The target is peptide methionine sulfoxide reductase MsrB.

Target sequence: MSRDEPRFDPERDEEWRSRLTPLQYHVTREGGTERPGTGSLNMEDRDGDYFCICCGNLLFTSQMKYDSGCGWPAFHTEHPEAGIRRLEDTSHGMVRVEVRCKDCDAHLGHVFDDGPLSLGGERYCINSASLDFVPEASQ

Starting nanobody, numbered sequentially along the chain: QVQLVESGGGLVRTGGSLRLSCAASGSTSGYMLTKWYRQAPGLQREWIATIQLDGPNFYASSVEGRFTGSRENEETVYLYLNNLEPEDTAVYYCEVYDRSDRKTYWGQGTQVTVSS

In silico complex, binder last:
């Protein structure tokens, strides 16, 4: 669409829908959560980097990932420049902290305070569908 | 260490075009990702484009269809700004992620001013 259209066009979301799979859209744009154990990156253990699927913002590196057993990719910290936003989430009668991409506002998942104490005590529980993993050259 | 230089900014009339460049130099084993941001006076820095080393580029809705990124080589990325409007007036910055040290680097910025 040209710049002649109104700045807040309700159809701007069409770009996301055309680029993202239905699951990716549901998670990142509608705040959905993958079923536990189903995400393609749960068991990903290669060296590499994790970027926002929507805008390419660097979020995590493989050194930050660990096996939490929770059914989703888990990270103990974010990349220093990721700028992940934190929002209180009181849905379902619980108080949780939602995390979103700073650049495109994509829903990523939640952060909890039950992570490994030796690594800072936090656990970022992130939907695989919100991430684009780019492995390093052979390991 | 990576050193970044943005260039190509300037004064242009509404409807005009500019080509910005982001050139990296210094000790590096390559770049993975180049992002463009802009910041108008008194506003928050706004992400506008991501130019991947390999793969599709991403654009913010505010610039989709008017701005196009391209990679000349591993060290140099261009951002073509077309059909410019006064609200595009800002300092434009590039940010580069260098996988070799897992750090990001910022340029000094280049001013774009769009007059009516």
């Amino acid at each position: 669409m040209s710049r002649d259209e109104p700045r807040f066009d309700p159809e701007r979301d069409e770009e996301w829908r055309s680029r993202l799979t239905p699951l990716q859209y549901h998670v990142t744009r509608e705040g959905g959560t993958e079923r536990p154990g189903t995400g393609s990156l749960n068991m990903e253990d290669r060296d590499g980097d994790y970027f926002c699927i929507c805008c390419g913002n660097l979020l995590f590196t493989s050194q930050m990932k660990y096996d939490s057993g929770c059914g989703w990719p888990a990270f103990h910290t974010e990349h220093p420049e990721a700028g992940i936003r934190r929002l209180e989430d009181t849905s379902h009668g619980m108080v949780r902290v939602e995390v979103r991409c700073k650049d495109c506002d994509a829903h990523l998942g939640h952060v909890f305070d039950d992570g490994p104490l030796s690594l800072g005590g936090e656990r970022y529980c992130i939907n695989s569908a919100s991430l684009d993993f780019v492995p390093e050259a052979s390991q | 260490q990576v050193q970044l230089v943005e260039s190509g900014g300037g004064l242009v009339r509404t409807g005009g075009s500019l080509r910005l460049s982001c050139a990296a130099s210094g000790s590096t084993s390559g770049y993975m990702l180049t992002k463009w941001y802009r910041q108008a006076p008194g506003l928050q820095r706004e992400w506008i484009a991501t130019i991947q080393l390999d793969g599709p580029n991403f654009y913010a809705s505010s610039v989709e269809g008017r701005f196009t990124g391209s990679r000349e080589n591993e060290e140099t990325v261009y951002l073509y700004l077309n059909n410019l409007e006064p609200e595009d007036t800002a300092v434009y910055y590039c940010e580069v992620y260098d996988r070799s040290d897992r750090k990001t680097y910022w340029g000094q910025g280049t001013q774009v001013t769009v007059s009516s």

All structures and effects on binding described here are computational predictions, not measurements.

## Candidate 1: Lys35Gln

Lys35Gln, in the binder's CDR1, brings a large predicted loss against the starting design, which serves as the reference. The lysine forms a salt bridge with target Asp103 and a hydrogen bond to Asn57, although it also lies near the target's positive Lys102. With glutamine, the complex cannot be modelled reliably, which suggests that the salt bridge outweighs the nearby repulsion.

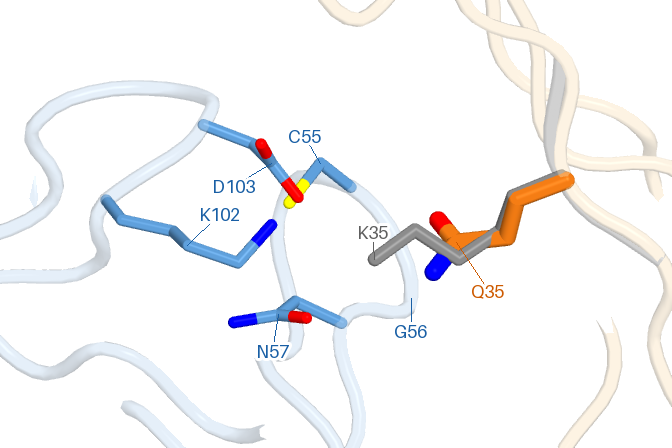
Lys35Gln overlaid on the reference pose, with the old side chain gray, the new one orange, and target residues, including Asn57, Lys102 and Asp103, blue. Each close-up shows one of several predicted models, with close polar atoms joined by dashes; the text goes by what most predictions agree on, which may be fewer bonds.

## Candidate 2: Tyr97Phe

With Tyr97Phe, in CDR3, predicted binding is sharply reduced. The tyrosine lies against target Asp49, Phe51 and Leu58 and hydrogen-bonds to Asp49. Phenylalanine keeps the ring but lacks the hydroxyl, so that bond may matter in this reference, though the candidate's placement is too uncertain to confirm it.

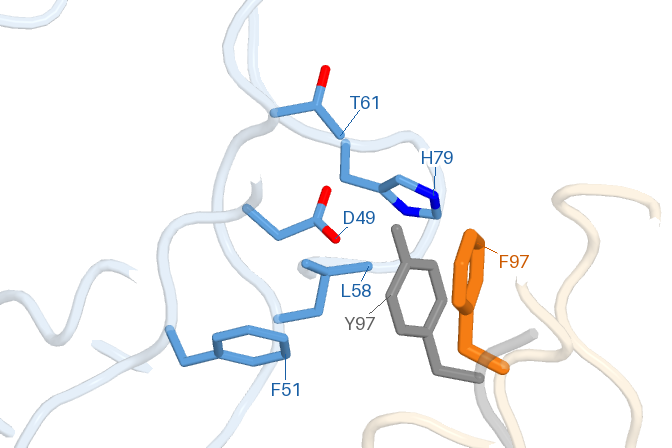
Tyr97Phe overlaid on the reference pose beside target Asp49, Phe51 and Leu58.

## Candidate 3: Tyr97Gly

Tyr97Gly, at the same position, is predicted to destabilize the complex severely. Glycine has no side chain to cover target Phe51 and Leu58 or to reach Asp49, and it may also loosen the loop. No dependable binding arrangement emerges.

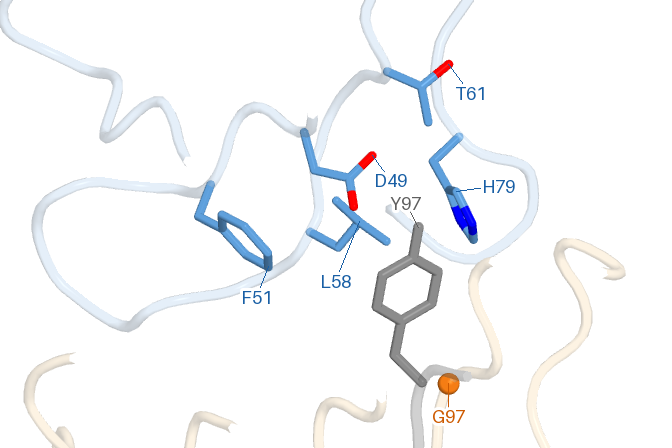
Tyr97Gly with target Asp49, Phe51 and Leu58.

## Candidate 4: Thr104Ser

The CDR3 change Thr104Ser underperforms by a wide margin in silico. Threonine rests against target Glu81, whereas serine, one methyl group smaller, only grazes Glu81 and His79. Binder Met32 also loses contact with target Phe51, and binder Arg102 with target Thr61, so the methyl may help seat the wider interface.

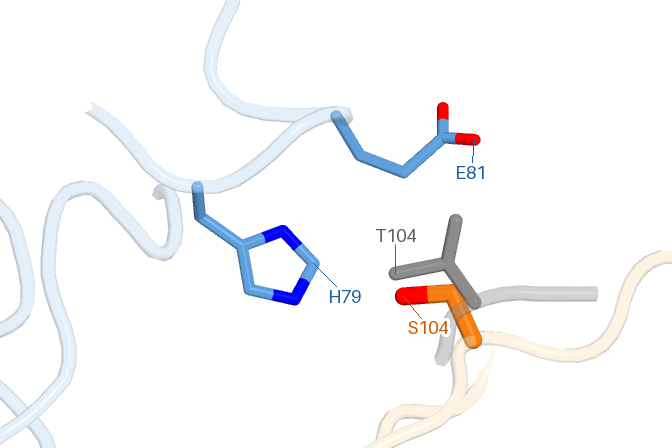
Thr104Ser with target His79 and Glu81.

## Candidate 5: Arg99His

After Arg99His, also in CDR3, predicted affinity decreases steeply. Arginine pairs with target Asp49 and donates hydrogen bonds to the backbone of Val134 and Pro135. Histidine is shorter and mostly uncharged, so it probably cannot span these partners, and the binder's position becomes uncertain.

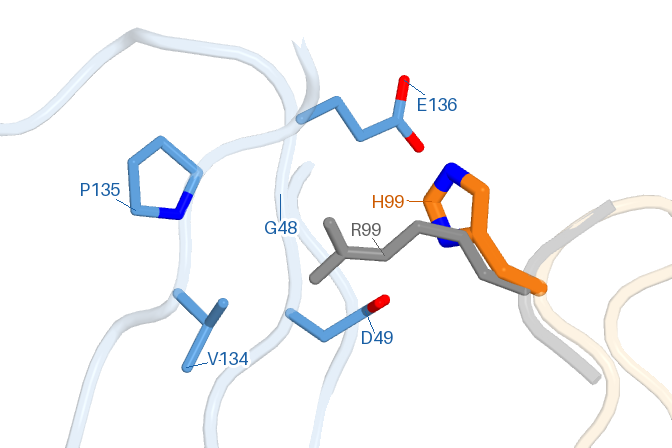
Arg99His overlaid on the reference pose near target Asp49, Val134 and Pro135.

## Candidate 6: Lys35Ala

Lys35Ala, in CDR1, greatly reduces predicted binding. Alanine removes the like charge near target Lys102 but also gives up the bonds to Asn57 and Asp103, and no trustworthy model results. As with glutamine, relieving the repulsion seems a poor trade.

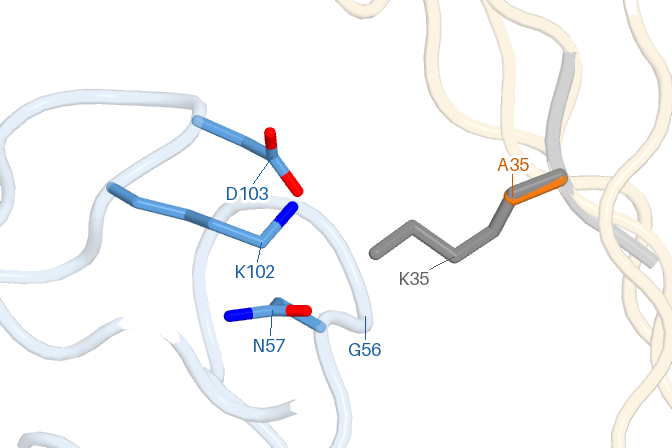
Lys35Ala overlaid on the reference pose near target Asn57, Lys102 and Asp103.

## Candidate 7: Phe58Tyr

In CDR2, Phe58Tyr produces a large predicted loss. The phenylalanine ring sits against target Arg19 and the loop residues Cys54, Cys55 and Gly56. An added hydroxyl may be hard to accommodate there, but the candidate has no well-defined placement from which to judge.

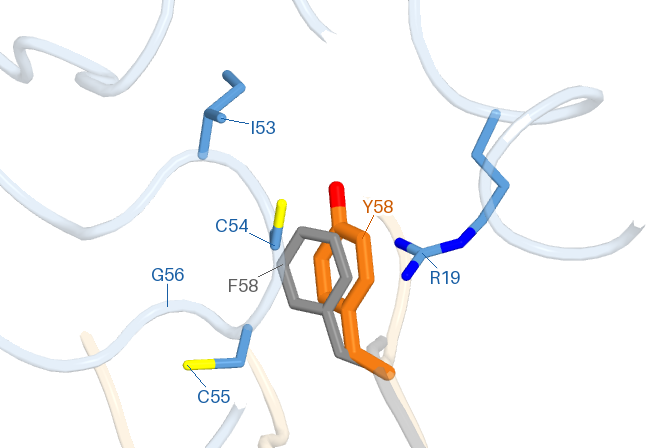
Phe58Tyr overlaid on the reference pose beside target Arg19, Cys54, Cys55 and Gly56.

## Candidate 8: Arg99Trp

Arg99Trp, in CDR3, is predicted to destabilize the complex strongly. Tryptophan offers bulk but no charge to pair with target Asp49, and the binder cannot be positioned with confidence. Together with the histidine result, this points to a need for arginine's charge and hydrogen-bonding reach.

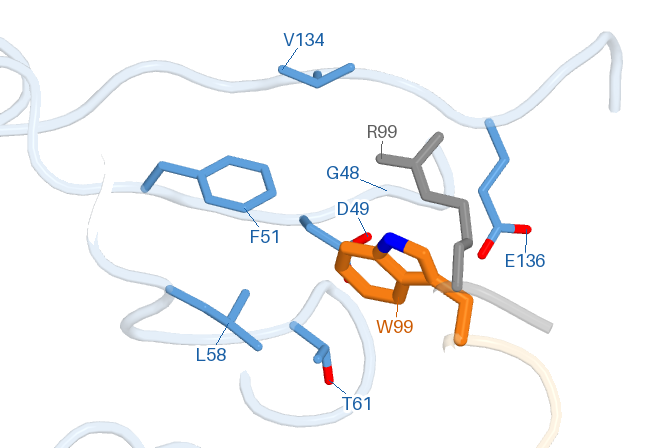
Arg99Trp overlaid on the reference pose near target Asp49, Val134 and Glu136.

## Candidate 9: Phe58Met

With Phe58Met, in CDR2, predicted binding is improved. Methionine keeps the contacts with target Arg19 and Cys55 while giving up those with Cys54 and Gly56. Elsewhere, binder Pro56 meets target Arg19, binder Glu64 hydrogen-bonds to the backbone of target Glu15, and binder Glu95 no longer sits near the like charge of target Glu81. A flexible nonpolar chain may let the surfaces settle together better than a rigid ring does. This candidate becomes the reference.

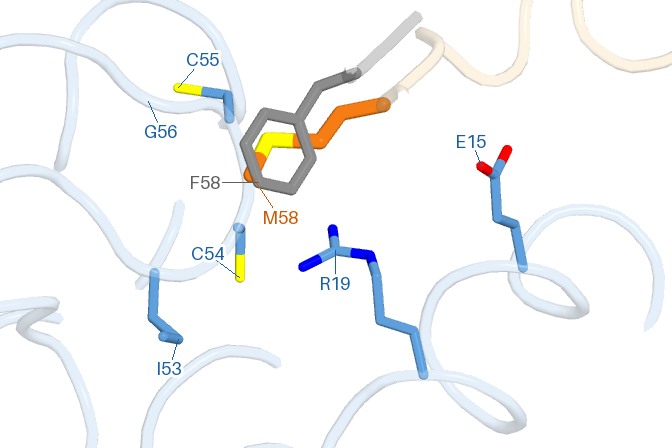
Phe58Met with target Glu15, Arg19, Cys54 and Cys55.

## Candidate 10: Thr50Val

Thr50Val, in CDR2, greatly underperforms the new reference in silico. Threonine hydrogen-bonds to the backbone of target Cys55. Valine has nearly the same shape but no hydroxyl, and it yields no reliable complex, which implicates the missing bond.

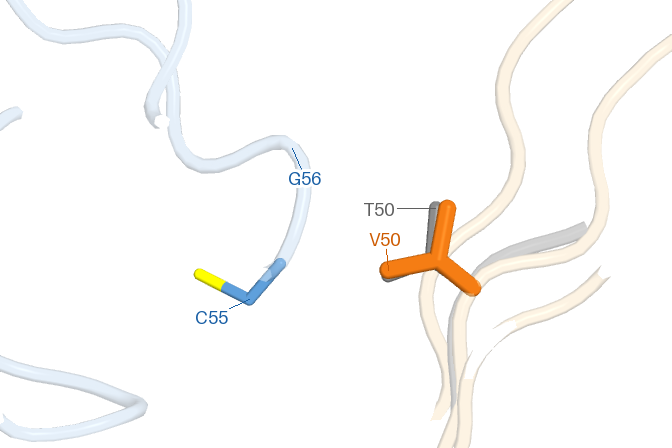
Thr50Val overlaid on the reference pose beside target Cys55 and Gly56.

## Candidate 11: Lys35Arg

For Lys35Arg, in CDR1, the result is a large predicted loss. Arginine retains the positive charge that pairs with target Asp103, yet the binding arrangement is again uncertain. Charge alone appears insufficient: the broader guanidinium group may not fit where lysine reaches both Asn57 and Asp103.

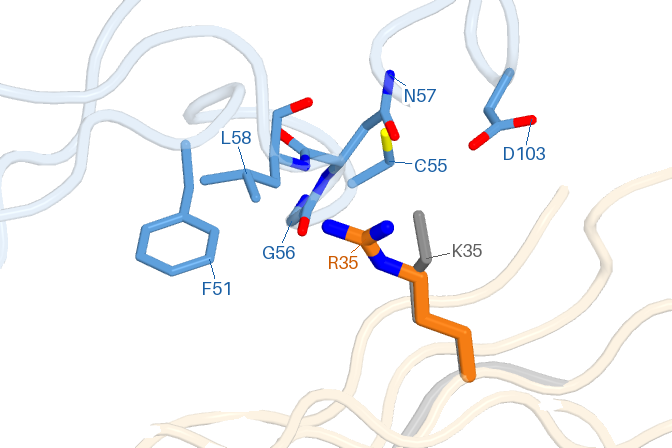
Lys35Arg overlaid on the reference pose near target Gly56, Asn57 and Asp103.

## Candidate 12: Leu33Phe

Leu33Phe, in CDR1, increases predicted affinity. Both side chains touch target Phe51 and Gly56, but the larger aromatic ring plausibly covers this patch more fully, and binder Lys35 now also lies against Gly56. The gain comes although binder Pro56 leaves target Arg19, and binder Glu64 and Tyr97 lose their hydrogen bonds to target Glu15 and Asp49, respectively. The Tyr97 bond thus seems dispensable in this setting. The reference now carries Phe58Met and Leu33Phe.

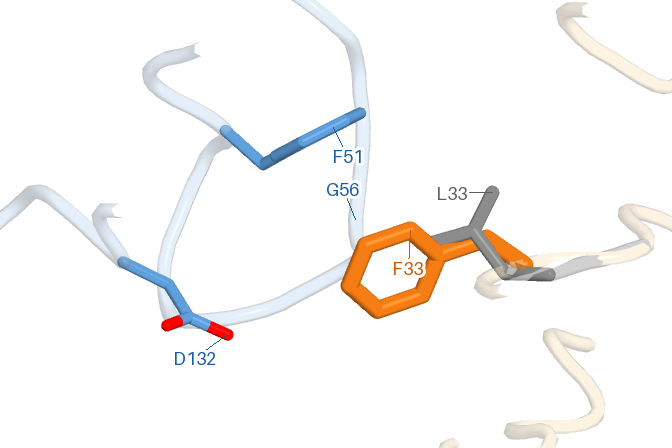
Leu33Phe with target Phe51, Gly56 and Asp132.

## Candidate 13: Met32Ser

Next door in CDR1, Met32Ser sharply reduces predicted binding. Methionine makes a nonpolar contact with target Val134, which the short, polar serine scarcely reaches. Binder Tyr97 regains its hydrogen bond to target Asp49 and its packing against Asp49 and Phe51, but this apparently does not compensate.

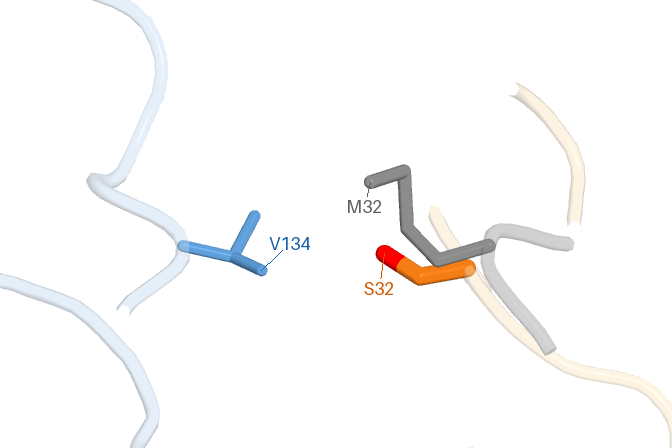
Met32Ser with target Val134.

## Candidate 14: Asn57Arg

Asn57Arg, in the binder's CDR2, is predicted to destabilize the complex substantially. The asparagine only brushes target Arg19, and the arginine finds no lasting partner. Binder Lys35 loses contact with target Gly56, and framework Trp47 with target Cys104, while binder Tyr97 recovers contacts with target Asp49 and Phe51. Repulsion from Arg19 is conceivable, but the contacts do not clearly explain so large a loss.

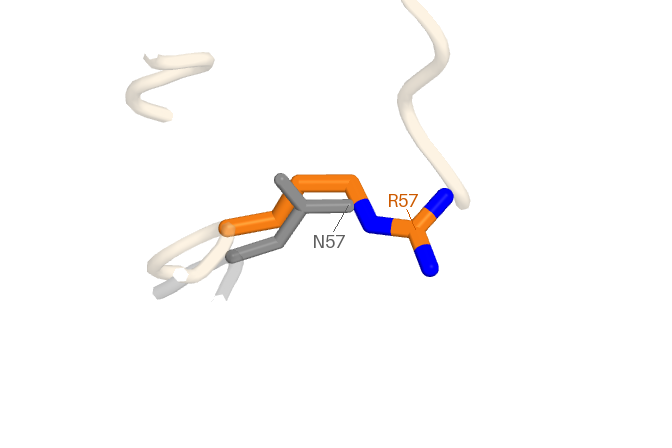
Binder Asn57Arg, with no target residue close enough to be drawn.

## Candidate 15: Thr50Asn

With Thr50Asn, in CDR2, predicted affinity decreases greatly. Asparagine can form hydrogen bonds, but its polar group lies farther from the main chain, and no convincing complex is obtained. The bond to the backbone of target Cys55 probably depends on threonine's geometry as well as its polarity.

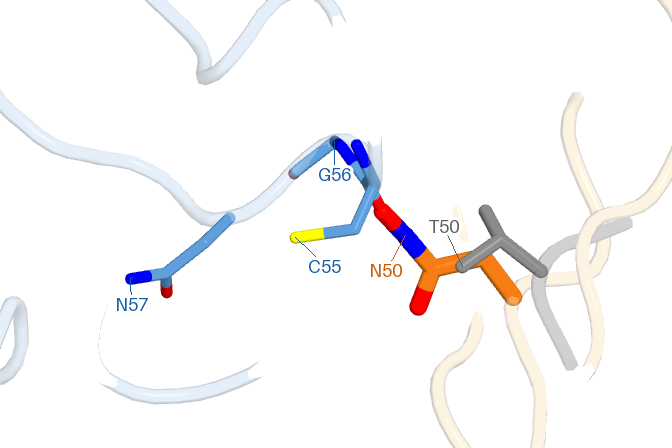
Thr50Asn with target Cys55, Gly56 and Asn57.

## Candidate 16: Lys35Val

Lys35Val, in CDR1, gives a heavy predicted loss. In this reference the lysine touches target Gly56 as well as bonding to Asn57 and Asp103. Short, nonpolar valine can replace neither bond and, like glutamine, alanine and arginine, leaves the binder without a dependable placement.

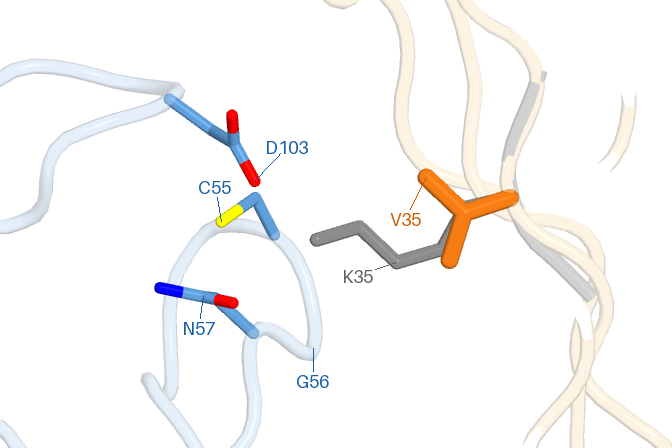
Lys35Val overlaid on the reference pose near target Gly56, Asn57 and Asp103.

## Candidate 17: Met58Tyr

The CDR2 change Met58Tyr underperforms severely in silico. Tyrosine keeps the contacts with target Arg19 and Cys55 and adds Cys54, and binder Tyr97 regains target Asp49 and Phe51. However, binder Trp47 loses target Cys104. Tyrosine at position 58 thus trails both phenylalanine and methionine, perhaps because its rigid, polar-tipped ring suits the site poorly. Additional contacts do not guarantee a predicted gain.

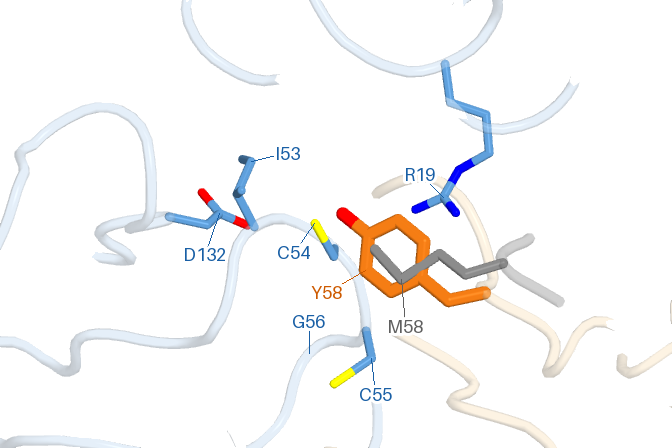
Met58Tyr with target Arg19, Cys54 and Cys55.

## Candidate 18: Met32Leu

Met32Leu, in CDR1, is predicted to stabilize the complex. Whereas methionine in the reference contacts only target Val134, leucine reaches both Val134 and Phe51. Binder Pro56 returns to target Arg19, and binder Glu64 again bonds to the backbone of target Glu15. Set beside the serine result, this suggests a site that favors nonpolar bulk, with branched leucine fitting best of the three. The change is kept.

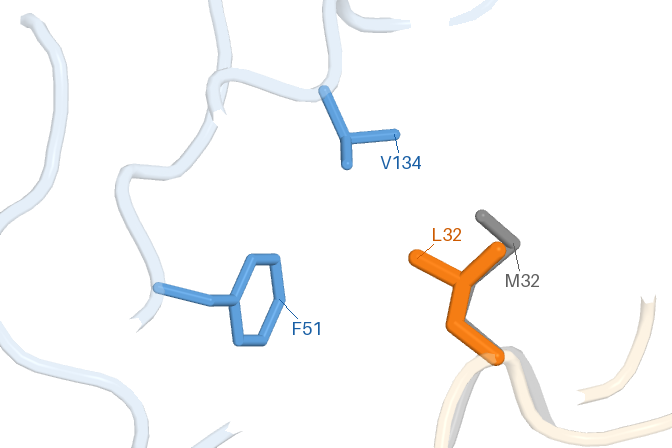
Met32Leu with target Phe51 and Val134.

## What MsrB asks of a binder

Candidate 18 is the best design overall. It combines Met32Leu, Leu33Phe and Phe58Met, far outperforms the starting nanobody in silico, and has a confidently modelled interface.

Final sequence: QVQLVESGGGLVRTGGSLRLSCAASGSTSGYLFTKWYRQAPGLQREWIATIQLDGPNMYASSVEGRFTGSRENEETVYLYLNNLEPEDTAVYYCEVYDRSDRKTYWGQGTQVTVSS

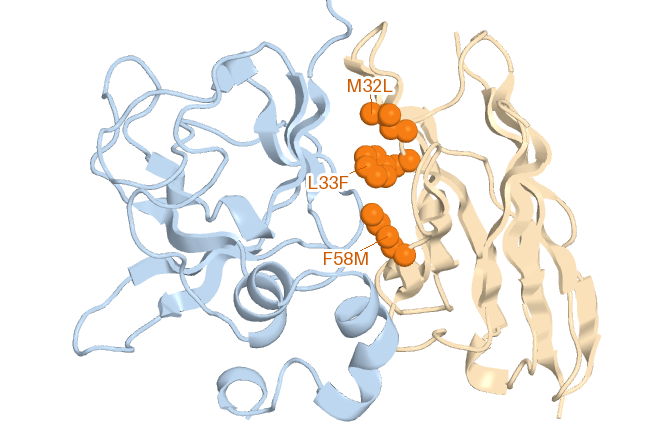
The whole final complex, with the target pale blue, the binder pale orange, and the side chains changed by Met32Leu, Leu33Phe and Phe58Met as orange spheres.

The predictions favor precise polar anchors combined with well-fitted nonpolar side chains. The binder's anchors are Lys35 for target Asn57 and Asp103, Thr50 for the Cys55 backbone, and Arg99 for Asp49 and the Val134 backbone. None tolerates the replacements tried, even those preserving charge or shape. Binder Tyr37 and Trp47 also meet target Asp103, and binder Arg102 pairs with target Asp49 and Glu136, but these positions are untested.

The predicted gains all come from exchanging one hydrophobic residue for another: leucine at 32 against target Phe51 and Val134, phenylalanine at 33 against Phe51 and Gly56, and flexible methionine at 58 against Arg19, Cys54 and Cys55. The models also favor keeping binder Tyr97 over target Phe51 and Leu58, and binder Thr104 against target Glu81. They argue against serine at binder position 32 or 104, arginine at 57, tyrosine at 58, and phenylalanine or glycine at 97.